# Fitting an antibody to a C-type lysozyme inhibitor domain

How can one binding surface accommodate both carboxylates, which are costly to take out of water, and nonpolar side chains, which favor burial? This site on a C-type lysozyme inhibitor domain-containing protein from Pseudomonadota presents the two side by side, across strands and loops. The binder is an antibody Fv. None of its variants has been made or assayed; all structures and outcomes are computed.

Target sequence: MKYWILGLSLMVMACSHSVDVKDQASYKCGDQIIRVTVLNDNSMIVRANGIDHVLTKVASPAGEKYEDAVSQVSFTKQDGEFYLGMQGRNYPLCLKIK

Starting Fv: VH: EVQLEQSGAELMKPGASVKISCKATGYNIKDYLMEWIKQRPGHSLEWIGEIAPALGETYYNEKVKGKVTFTADASSNTAYMQLSSLTSEDSAVYYCARSYRGTQYWGQGTTLTVSS VL: DIELTQSPATLSVTPGDSVSLSCRASQSVGSSLHWYQQKSHESPRLLIKYAKELQSGIPSRFSGSGSGTDFTLSINSVETEDFGVYFCQQRKGKPRTFGGGTKLDIK

Co-folded model of the target and the binder:
Amino acid sequence: MKYWILGLSLMVMACSHSVDVKDQASYKCGDQIIRVTVLNDNSMIVRANGIDHVLTKVASPAGEKYEDAVSQVSFTKQDGEFYLGMQGRNYPLCLKIK
Amino acid sequence: EVQLEQSGAELMKPGASVKISCKATGYNIKDYLMEWIKQRPGHSLEWIGEIAPALGETYYNEKVKGKVTFTADASSNTAYMQLSSLTSEDSAVYYCARSYRGTQYWGQGTTLTVSS
Amino acid sequence: DIELTQSPATLSVTPGDSVSLSCRASQSVGSSLHWYQQKSHESPRLLIKYAKELQSGIPSRFSGSGSGTDFTLSINSVETEDFGVYFCQQRKGKPRTFGGGTKLDIK
Repeated sequence: MKYWILGLSLMVMACSHSVDVKDQASYKCGDQIIRVTVLNDNSMIVRANGIDHVLTKVASPAGEKYEDAVSQVSFTKQDGEFYLGMQGRNYPLCLKIK
Repeated sequence: EVQLEQSGAELMKPGASVKISCKATGYNIKDYLMEWIKQRPGHSLEWIGEIAPALGETYYNEKVKGKVTFTADASSNTAYMQLSSLTSEDSAVYYCARSYRGTQYWGQGTTLTVSS
Repeated sequence: DIELTQSPATLSVTPGDSVSLSCRASQSVGSSLHWYQQKSHESPRLLIKYAKELQSGIPSRFSGSGSGTDFTLSINSVETEDFGVYFCQQRKGKPRTFGGGTKLDIK
């Protein structure tokens, strides 16, 4: 019968959400405000001071770290917390806003 | 230098409420999470939860559901924890601590004794 | 909740001995395992973060190792100031949790 289709729909939605959905959020990291747009599992855009930086996932011993080594911008998700590095500075904890 | 100074020891009766303060110096509390930790005599440390003072966002350990409320006052650079409906199980030392990729800075602790 | 099991509960040693303290997690915490020392009537002091990162001001006789579920704090040549209780903490998940502690006593 067709009642199994509801379970499959939930699985399909979860798969579509993980692949196709662009996640965007703003963060306050001390006095620095940034906007983060997740493109896929391995890349994101961090907008800071009107400039977009394309960050790619790099090896990290803990959590998930993304960086653009050329512009020296990094964004780390670790232990349910978010961290910003810019131009060699480690910013205060990033707090999601909006 | 970063310091967290907590309010003094409290002796309370069952059913009462108490508010413990944690004053930060050397940094702005809006820039970090503040954690709260409980330690009963002869027991390990129990993480109670955290507050993000900049946003007023809180996370509570399920074990303290309905018992604990966190607040913060940016103008006095002070975080607070209120415990309600006190029982003898609430007798402990309570710590505030600043969180940033680990817990390096701890308050001196506030001893709460709940006795009939 | 991620449960941390510390062993032994008590370790009696003579100054100069080298010791290892164990912490085992009920599930993988990656490297998000941190070690604290607590002396009588004091706040905990962070010794090591992320399994292996020795904190500023902590003597080099302290070291940490492990990843995933099994972790070790090592103290080479214990000194009299090292006696106290040692706690591990995981920060991989919420709630953050602590082990039951290992008491390091003078023999």

Residues are numbered sequentially along each chain, without an antibody numbering scheme.

## 1. Light R96H

Light Arg96, in CDR-L3, forms a salt bridge with target Glu81 and a hydrogen bond to the backbone of target Asp79. Histidine brings a large predicted loss against the starting design. No reliable pose emerges, but a shorter, mostly neutral side chain probably cannot sustain both interactions.

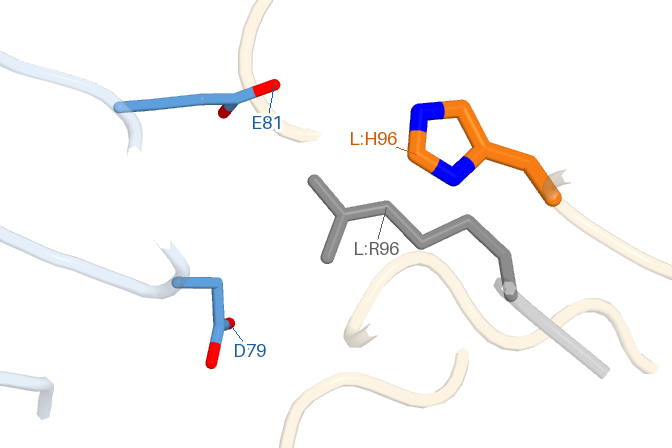
Light R96H beside target Asp79 and Glu81, with the old side chain gray, the new one orange and target residues blue. In every panel, a dashed line is a polar contact in that particular model; the discussion ignores those that don't recur across predictions.

## 2. Light S32V

Valine replaces light Ser32, a CDR-L1 residue that hydrogen-bonds to target Asp79. Predicted affinity decreases sharply, and the binding geometry becomes uncertain. Valine has no hydroxyl to offer, and its branching may crowd the site.

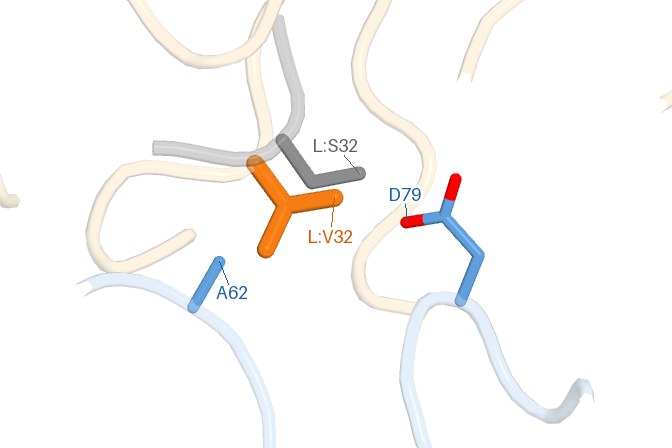
Light S32V with target Ala62 and Asp79.

## 3. Light K92S

Light Lys92 in CDR-L3 only grazes target Asp79. With serine the variant ranks about level, and it is not kept. Serine makes the same glancing contact, suggesting that this positive charge contributes little.

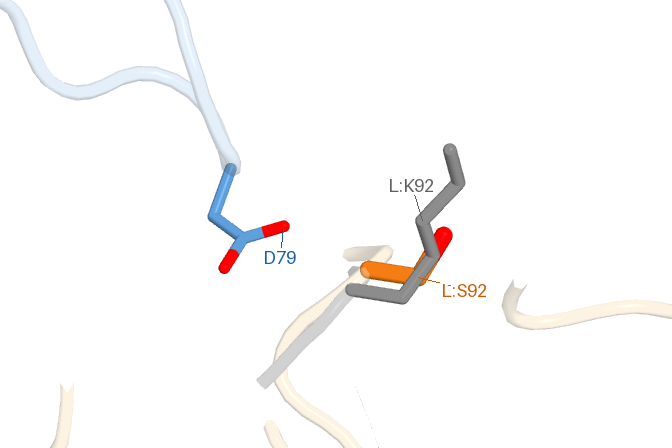
Light K92S near target Asp79.

## 4. Heavy L55D and light S31Y

Heavy Leu55 in CDR-H2 rests against target Leu95 and Ile97, while light Ser31 brushes target Pro61 and Ala62. The double mutation comes out behind in the prediction, without a dependable pose. A carboxylate facing nonpolar side chains is a plausible cause, though the added tyrosine could also interfere.

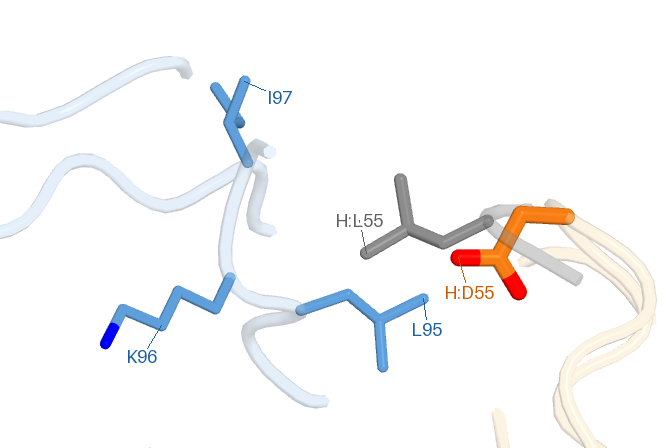
Heavy L55D with target Leu95, Lys96 and Ile97.

## 5. Heavy L33K

Heavy Leu33 in CDR-H1 lies against target Leu93. Lysine gives a predicted gain, and this variant becomes the running best. Lys33 keeps that contact and adds a salt bridge to target Glu81, so its hydrocarbon stem and charged tip appear to suit this mixed surface. The gain comes even though light Arg91 loses its own bridge to Glu81 and heavy Arg101 its backbone hydrogen bond to target Tyr83.

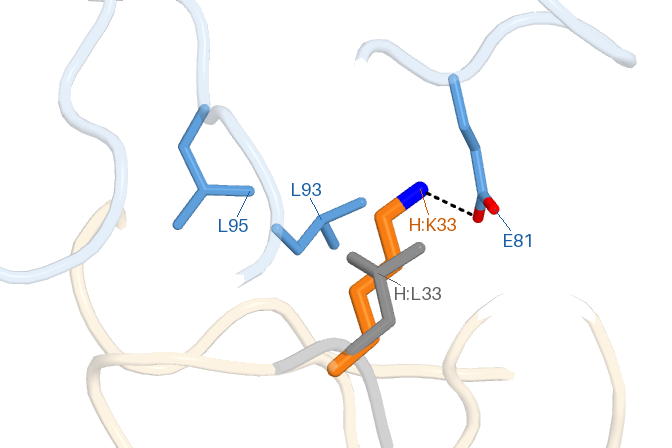
Heavy L33K with target Glu81, Leu93 and Leu95.

## 6. Light S32Y

Light Ser32, the hydrogen-bond partner of target Asp79, now becomes tyrosine. By the model, the variant is far less likely to bind, and its placement is unresolved. Tyrosine retains a hydroxyl but carries it much farther out. Taken with valine, this suggests a need for a small polar residue.

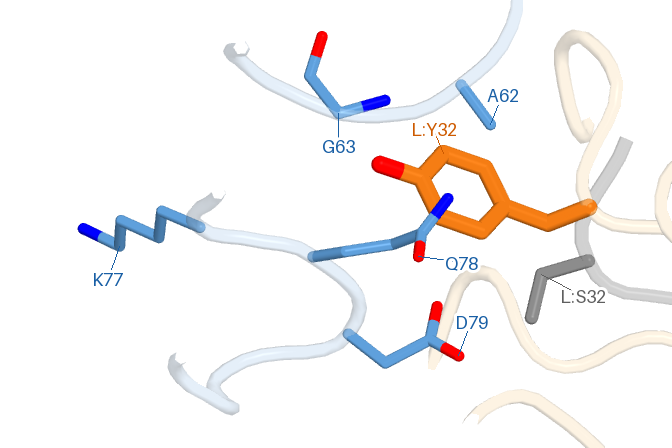
Light S32Y amid target Ala62, Gly63, Lys77, Gln78 and Asp79.

## 7. Heavy K33T

Threonine replaces heavy Lys33, which pairs with target Glu81 and leans on target Leu93. The variant ranks far lower and cannot be positioned reliably. Threonine probably lacks both the reach that leucine and lysine share and the charge that lysine adds.

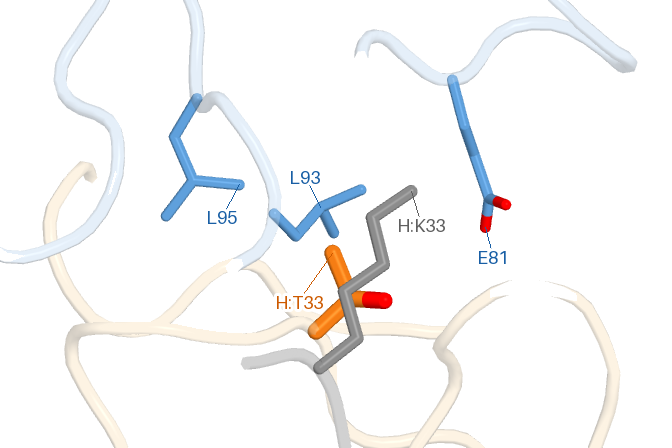
Heavy K33T with target Glu81, Leu93 and Leu95.

## 8. Heavy L55A, light S31K and light R91Y

Heavy Leu55 contacts target Leu95, light Ser31 skims target Pro61 and Ala62, and light Arg91 just reaches target Asp79. Changing all three produces a large predicted loss. With no trustworthy pose, the effects of a shorter side chain, a relocated charge and a new ring cannot be separated.

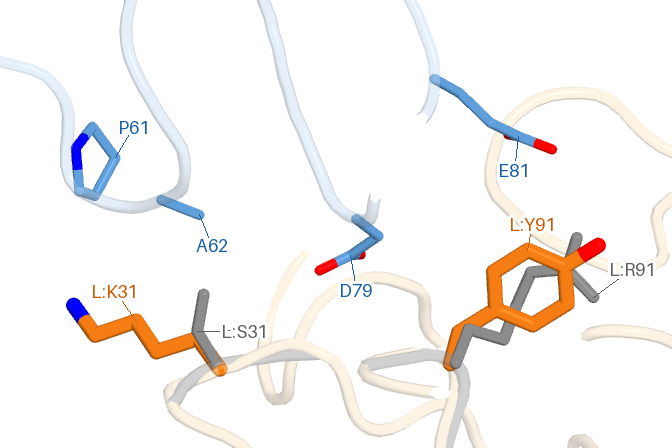
Light R91Y and S31K, laid onto the earlier design's pose, with target Pro61, Ala62, Asp79 and Glu81.

## 9. Heavy R101F and light H34K

Heavy Arg101 in CDR-H3 hydrogen-bonds to target Gln78 and lies against target Tyr83; light His34 has no lasting target contact. Predicted affinity increases, and both mutations are carried forward.

Heavy Phe101 covers target Thr76, Gln78 and Tyr83, and its backbone hydrogen-bonds to that tyrosine. Light Lys34 grazes target Asp79. Target Gln78 loses a hydrogen bond with light Tyr50 but gains one with the backbone of heavy Gly102. Heavy Lys33 now also meets target Leu95, and light Tyr50 meets target Pro61. Broader packing may help, as may a positive charge near the aspartate, but neither mutation is tested alone.

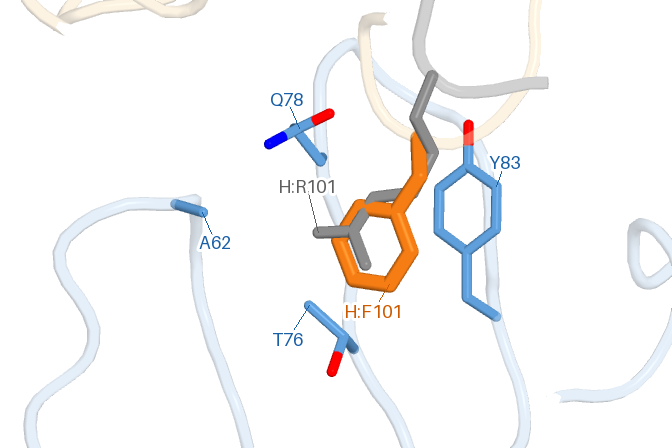
Heavy R101F with target Ala62, Thr76, Gln78 and Tyr83.

## 10. Light K52T

Light Lys52 in CDR-L2 makes no consistent contact with the target. Threonine leaves predicted affinity essentially unchanged and is not adopted. It is equally unengaged, which probably explains the indifference.

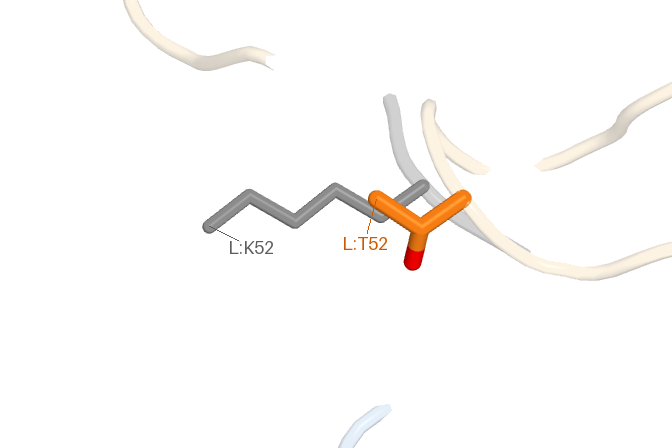
Light K52T, with no target residue close enough to draw.

## 11. Heavy A54L

Heavy Ala54 in CDR-H2 only just meets target Leu95. The leucine variant comes out ahead in the prediction and becomes the running best. Leu54 settles against target Lys28 and Leu95, plausibly covering surface that a methyl group cannot reach. In exchange, heavy Ala52 and Leu55 give up their packing against Leu95, and heavy Asp31 loses its backbone hydrogen bond with target Leu93.

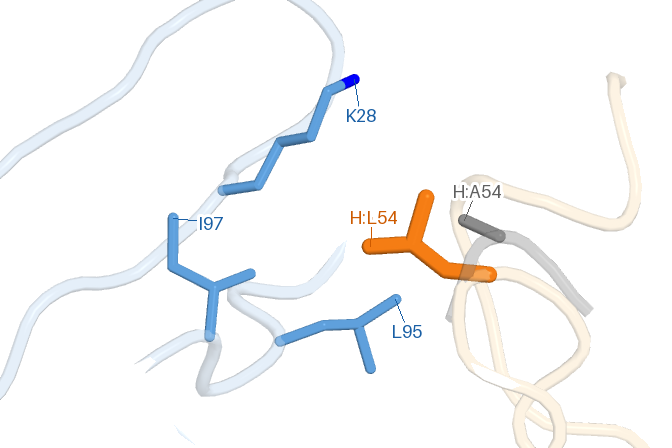
Heavy A54L with target Lys28, Leu95 and Ile97.

## 12. Heavy L54Y, Y100F and F101R

Heavy Leu54 touches target Lys28 and Leu95. Heavy Tyr100 nestles against target Tyr83, Tyr91 and Pro92 and hydrogen-bonds to the Tyr91 backbone, while heavy Phe101 covers target Thr76, Gln78 and Tyr83. The triple mutation ranks lower.

Heavy Tyr54 now meets target Lys28 and Ile97. Heavy Phe100 contacts target Tyr83, Pro92 and Leu93 without the hydrogen bond, and heavy Arg101 contacts target Tyr83 and Asn90, keeping its backbone bond. Heavy Asp31 gains a salt bridge to target Lys28, but heavy Lys33 loses both its bridge and its packing with target Glu81. The lost polar interactions may explain the decline, though no single mutation can be blamed.

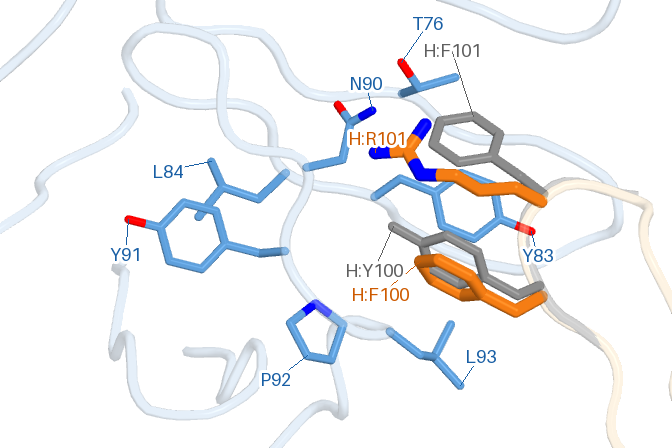
Heavy Y100F and F101R with target residues including Thr76, Tyr83, Asn90, Tyr91, Pro92 and Leu93.

## 13. Light K52T

Light Lys52, still without a stable target partner, again becomes threonine, now alongside heavy Leu54. The prediction shows neither gain nor loss, so lysine stays. Threonine finds no partner either.

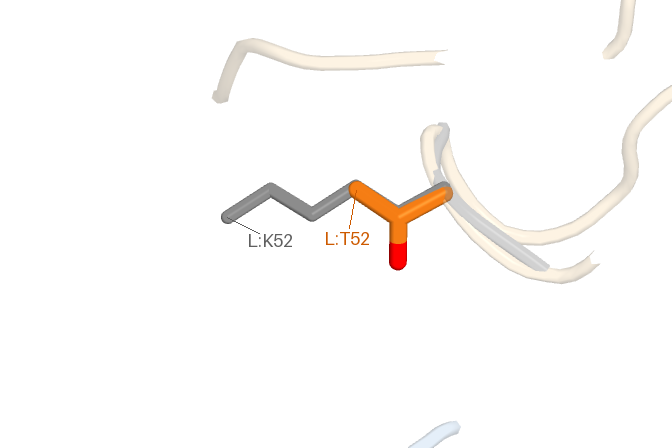
Light K52T, with no target residue within drawing range.

## 14. Light K92S

In the running best, light Lys92 has no persistent target contact. The serine variant is about as likely to bind, by the model, and is set aside. Serine also stays clear of the target, consistent with a peripheral position.

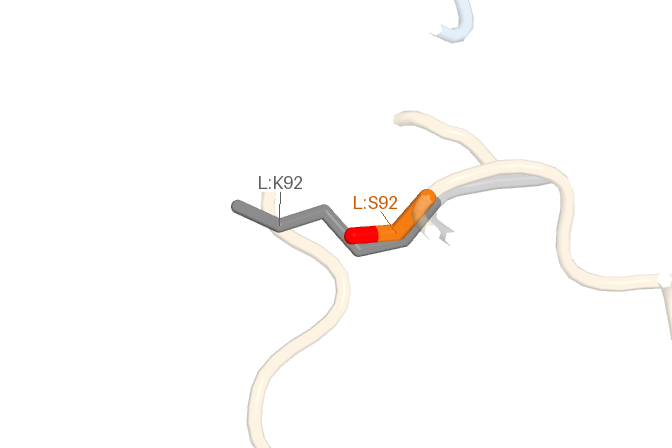
Light K92S, with no target residue near enough to show.

## 15. Heavy E57S

Heavy Glu57 in CDR-H2 does not steadily engage the target. With serine, predicted affinity decreases. Serine makes no lasting contact either, but nearby heavy Leu55 loses its hold on target Ile97. The glutamate may therefore act indirectly, perhaps by supporting the shape of the loop.

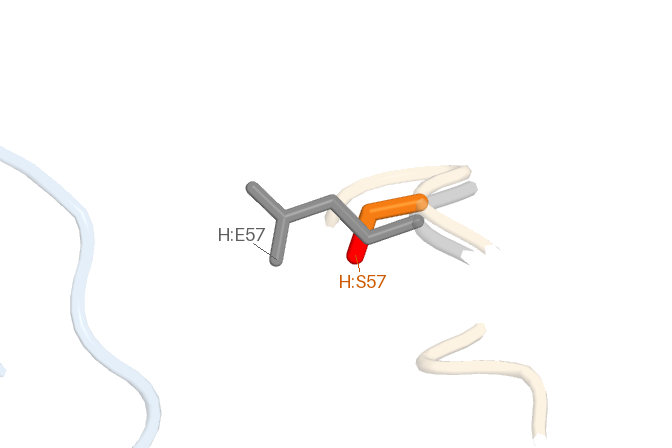
Heavy E57S, with no target residue close enough to draw.

## 16. Heavy K30L, heavy Q104M and light G30D

Heavy Lys30 in CDR-H1 brushes target Leu95, while heavy Gln104 in CDR-H3 and light Gly30 in CDR-L1 lack stable target contacts. The variant ranks higher, and all three mutations are kept. Heavy Leu30 still only brushes Leu95 and the other two remain unengaged, so the contacts do not explain the predicted gain.

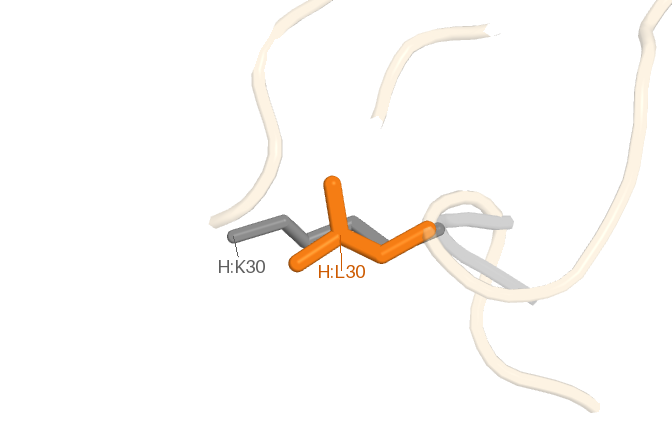
Heavy K30L, with no target residue within drawing range.

## 17. Heavy F101M

Methionine replaces heavy Phe101, which spans target Thr76, Gln78 and Tyr83. Predicted affinity holds roughly steady, and phenylalanine is retained. Met101 keeps only the packing and backbone hydrogen bond with Tyr83, suggesting that neither the aromatic ring nor its wider coverage is essential.

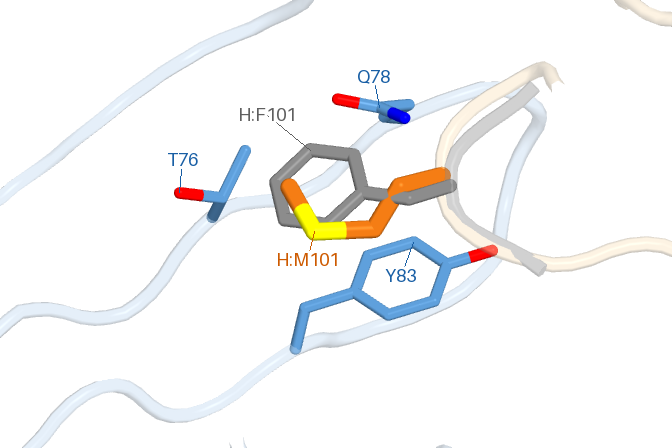
Heavy F101M with target Thr76, Gln78 and Tyr83.

## 18. Light Q55E

Light Gln55 in CDR-L2 has no regular contact with the target. Glutamate comes out about even in the prediction and is not carried forward. It gains no contact, so its charge probably lies too far away to matter.

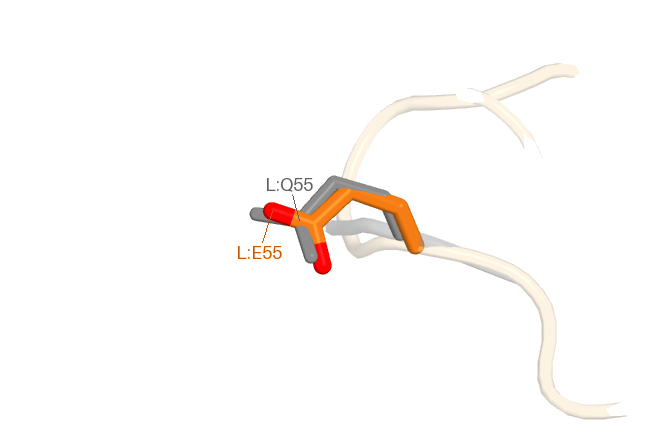
Light Q55E, with no target residue near enough to show.

## The final design

The best design overall is variant 16, which ranks far higher than the start in the prediction. It carries heavy K30L, L33K, A54L, R101F and Q104M, with light G30D and H34K, and its interface is modelled with confidence.

Final Fv: VH: EVQLEQSGAELMKPGASVKISCKATGYNILDYKMEWIKQRPGHSLEWIGEIAPLLGETYYNEKVKGKVTFTADASSNTAYMQLSSLTSEDSAVYYCARSYFGTMYWGQGTTLTVSS VL: DIELTQSPATLSVTPGDSVSLSCRASQSVDSSLKWYQQKSHESPRLLIKYAKELQSGIPSRFSGSGSGTDFTLSINSVETEDFGVYFCQQRKGKPRTFGGGTKLDIK

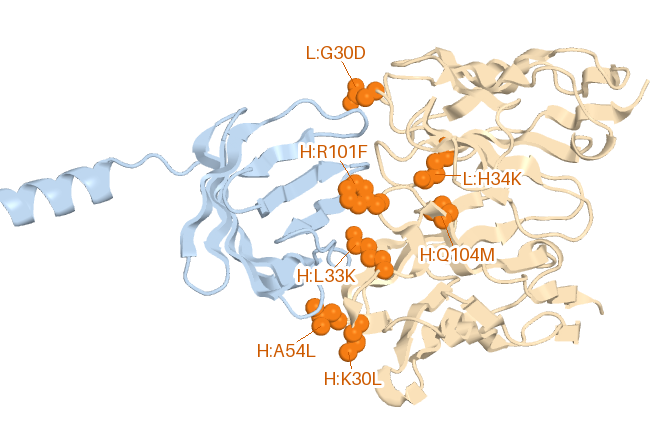
The whole final complex, with the target pale blue, the binder pale orange and side chains that differ from the start as orange spheres.

## What this target wants from a binder

At the target's acidic pair, Asp79 and Glu81, the predictions favor long cationic side chains at heavy 33 and light 96 and a small hydrogen-bonding residue at light 32. Heavy Lys33 shows the principle most clearly, pairing with Glu81 while lying against target Leu93 and Leu95.

Around these charges, they favor nonpolar and aromatic packing. Leucines at heavy 54 and 55 cover target Lys28, Leu95 and Ile97, and phenylalanine or methionine at heavy 101 meets target Tyr83. Heavy Tyr100 and light Tyr50 each combine packing with a hydrogen bond to the target backbone, at Tyr91 and Gly63 respectively, although neither is tested alone.

The predictions argue against shortening heavy Lys33 or light Arg96, enlarging light Ser32 and, less certainly, making heavy 55 acidic or small. Light 52, 55 and 92 tolerate the mutations tried, but heavy Glu57 is better kept, a reminder that a residue can matter without steadily touching the target.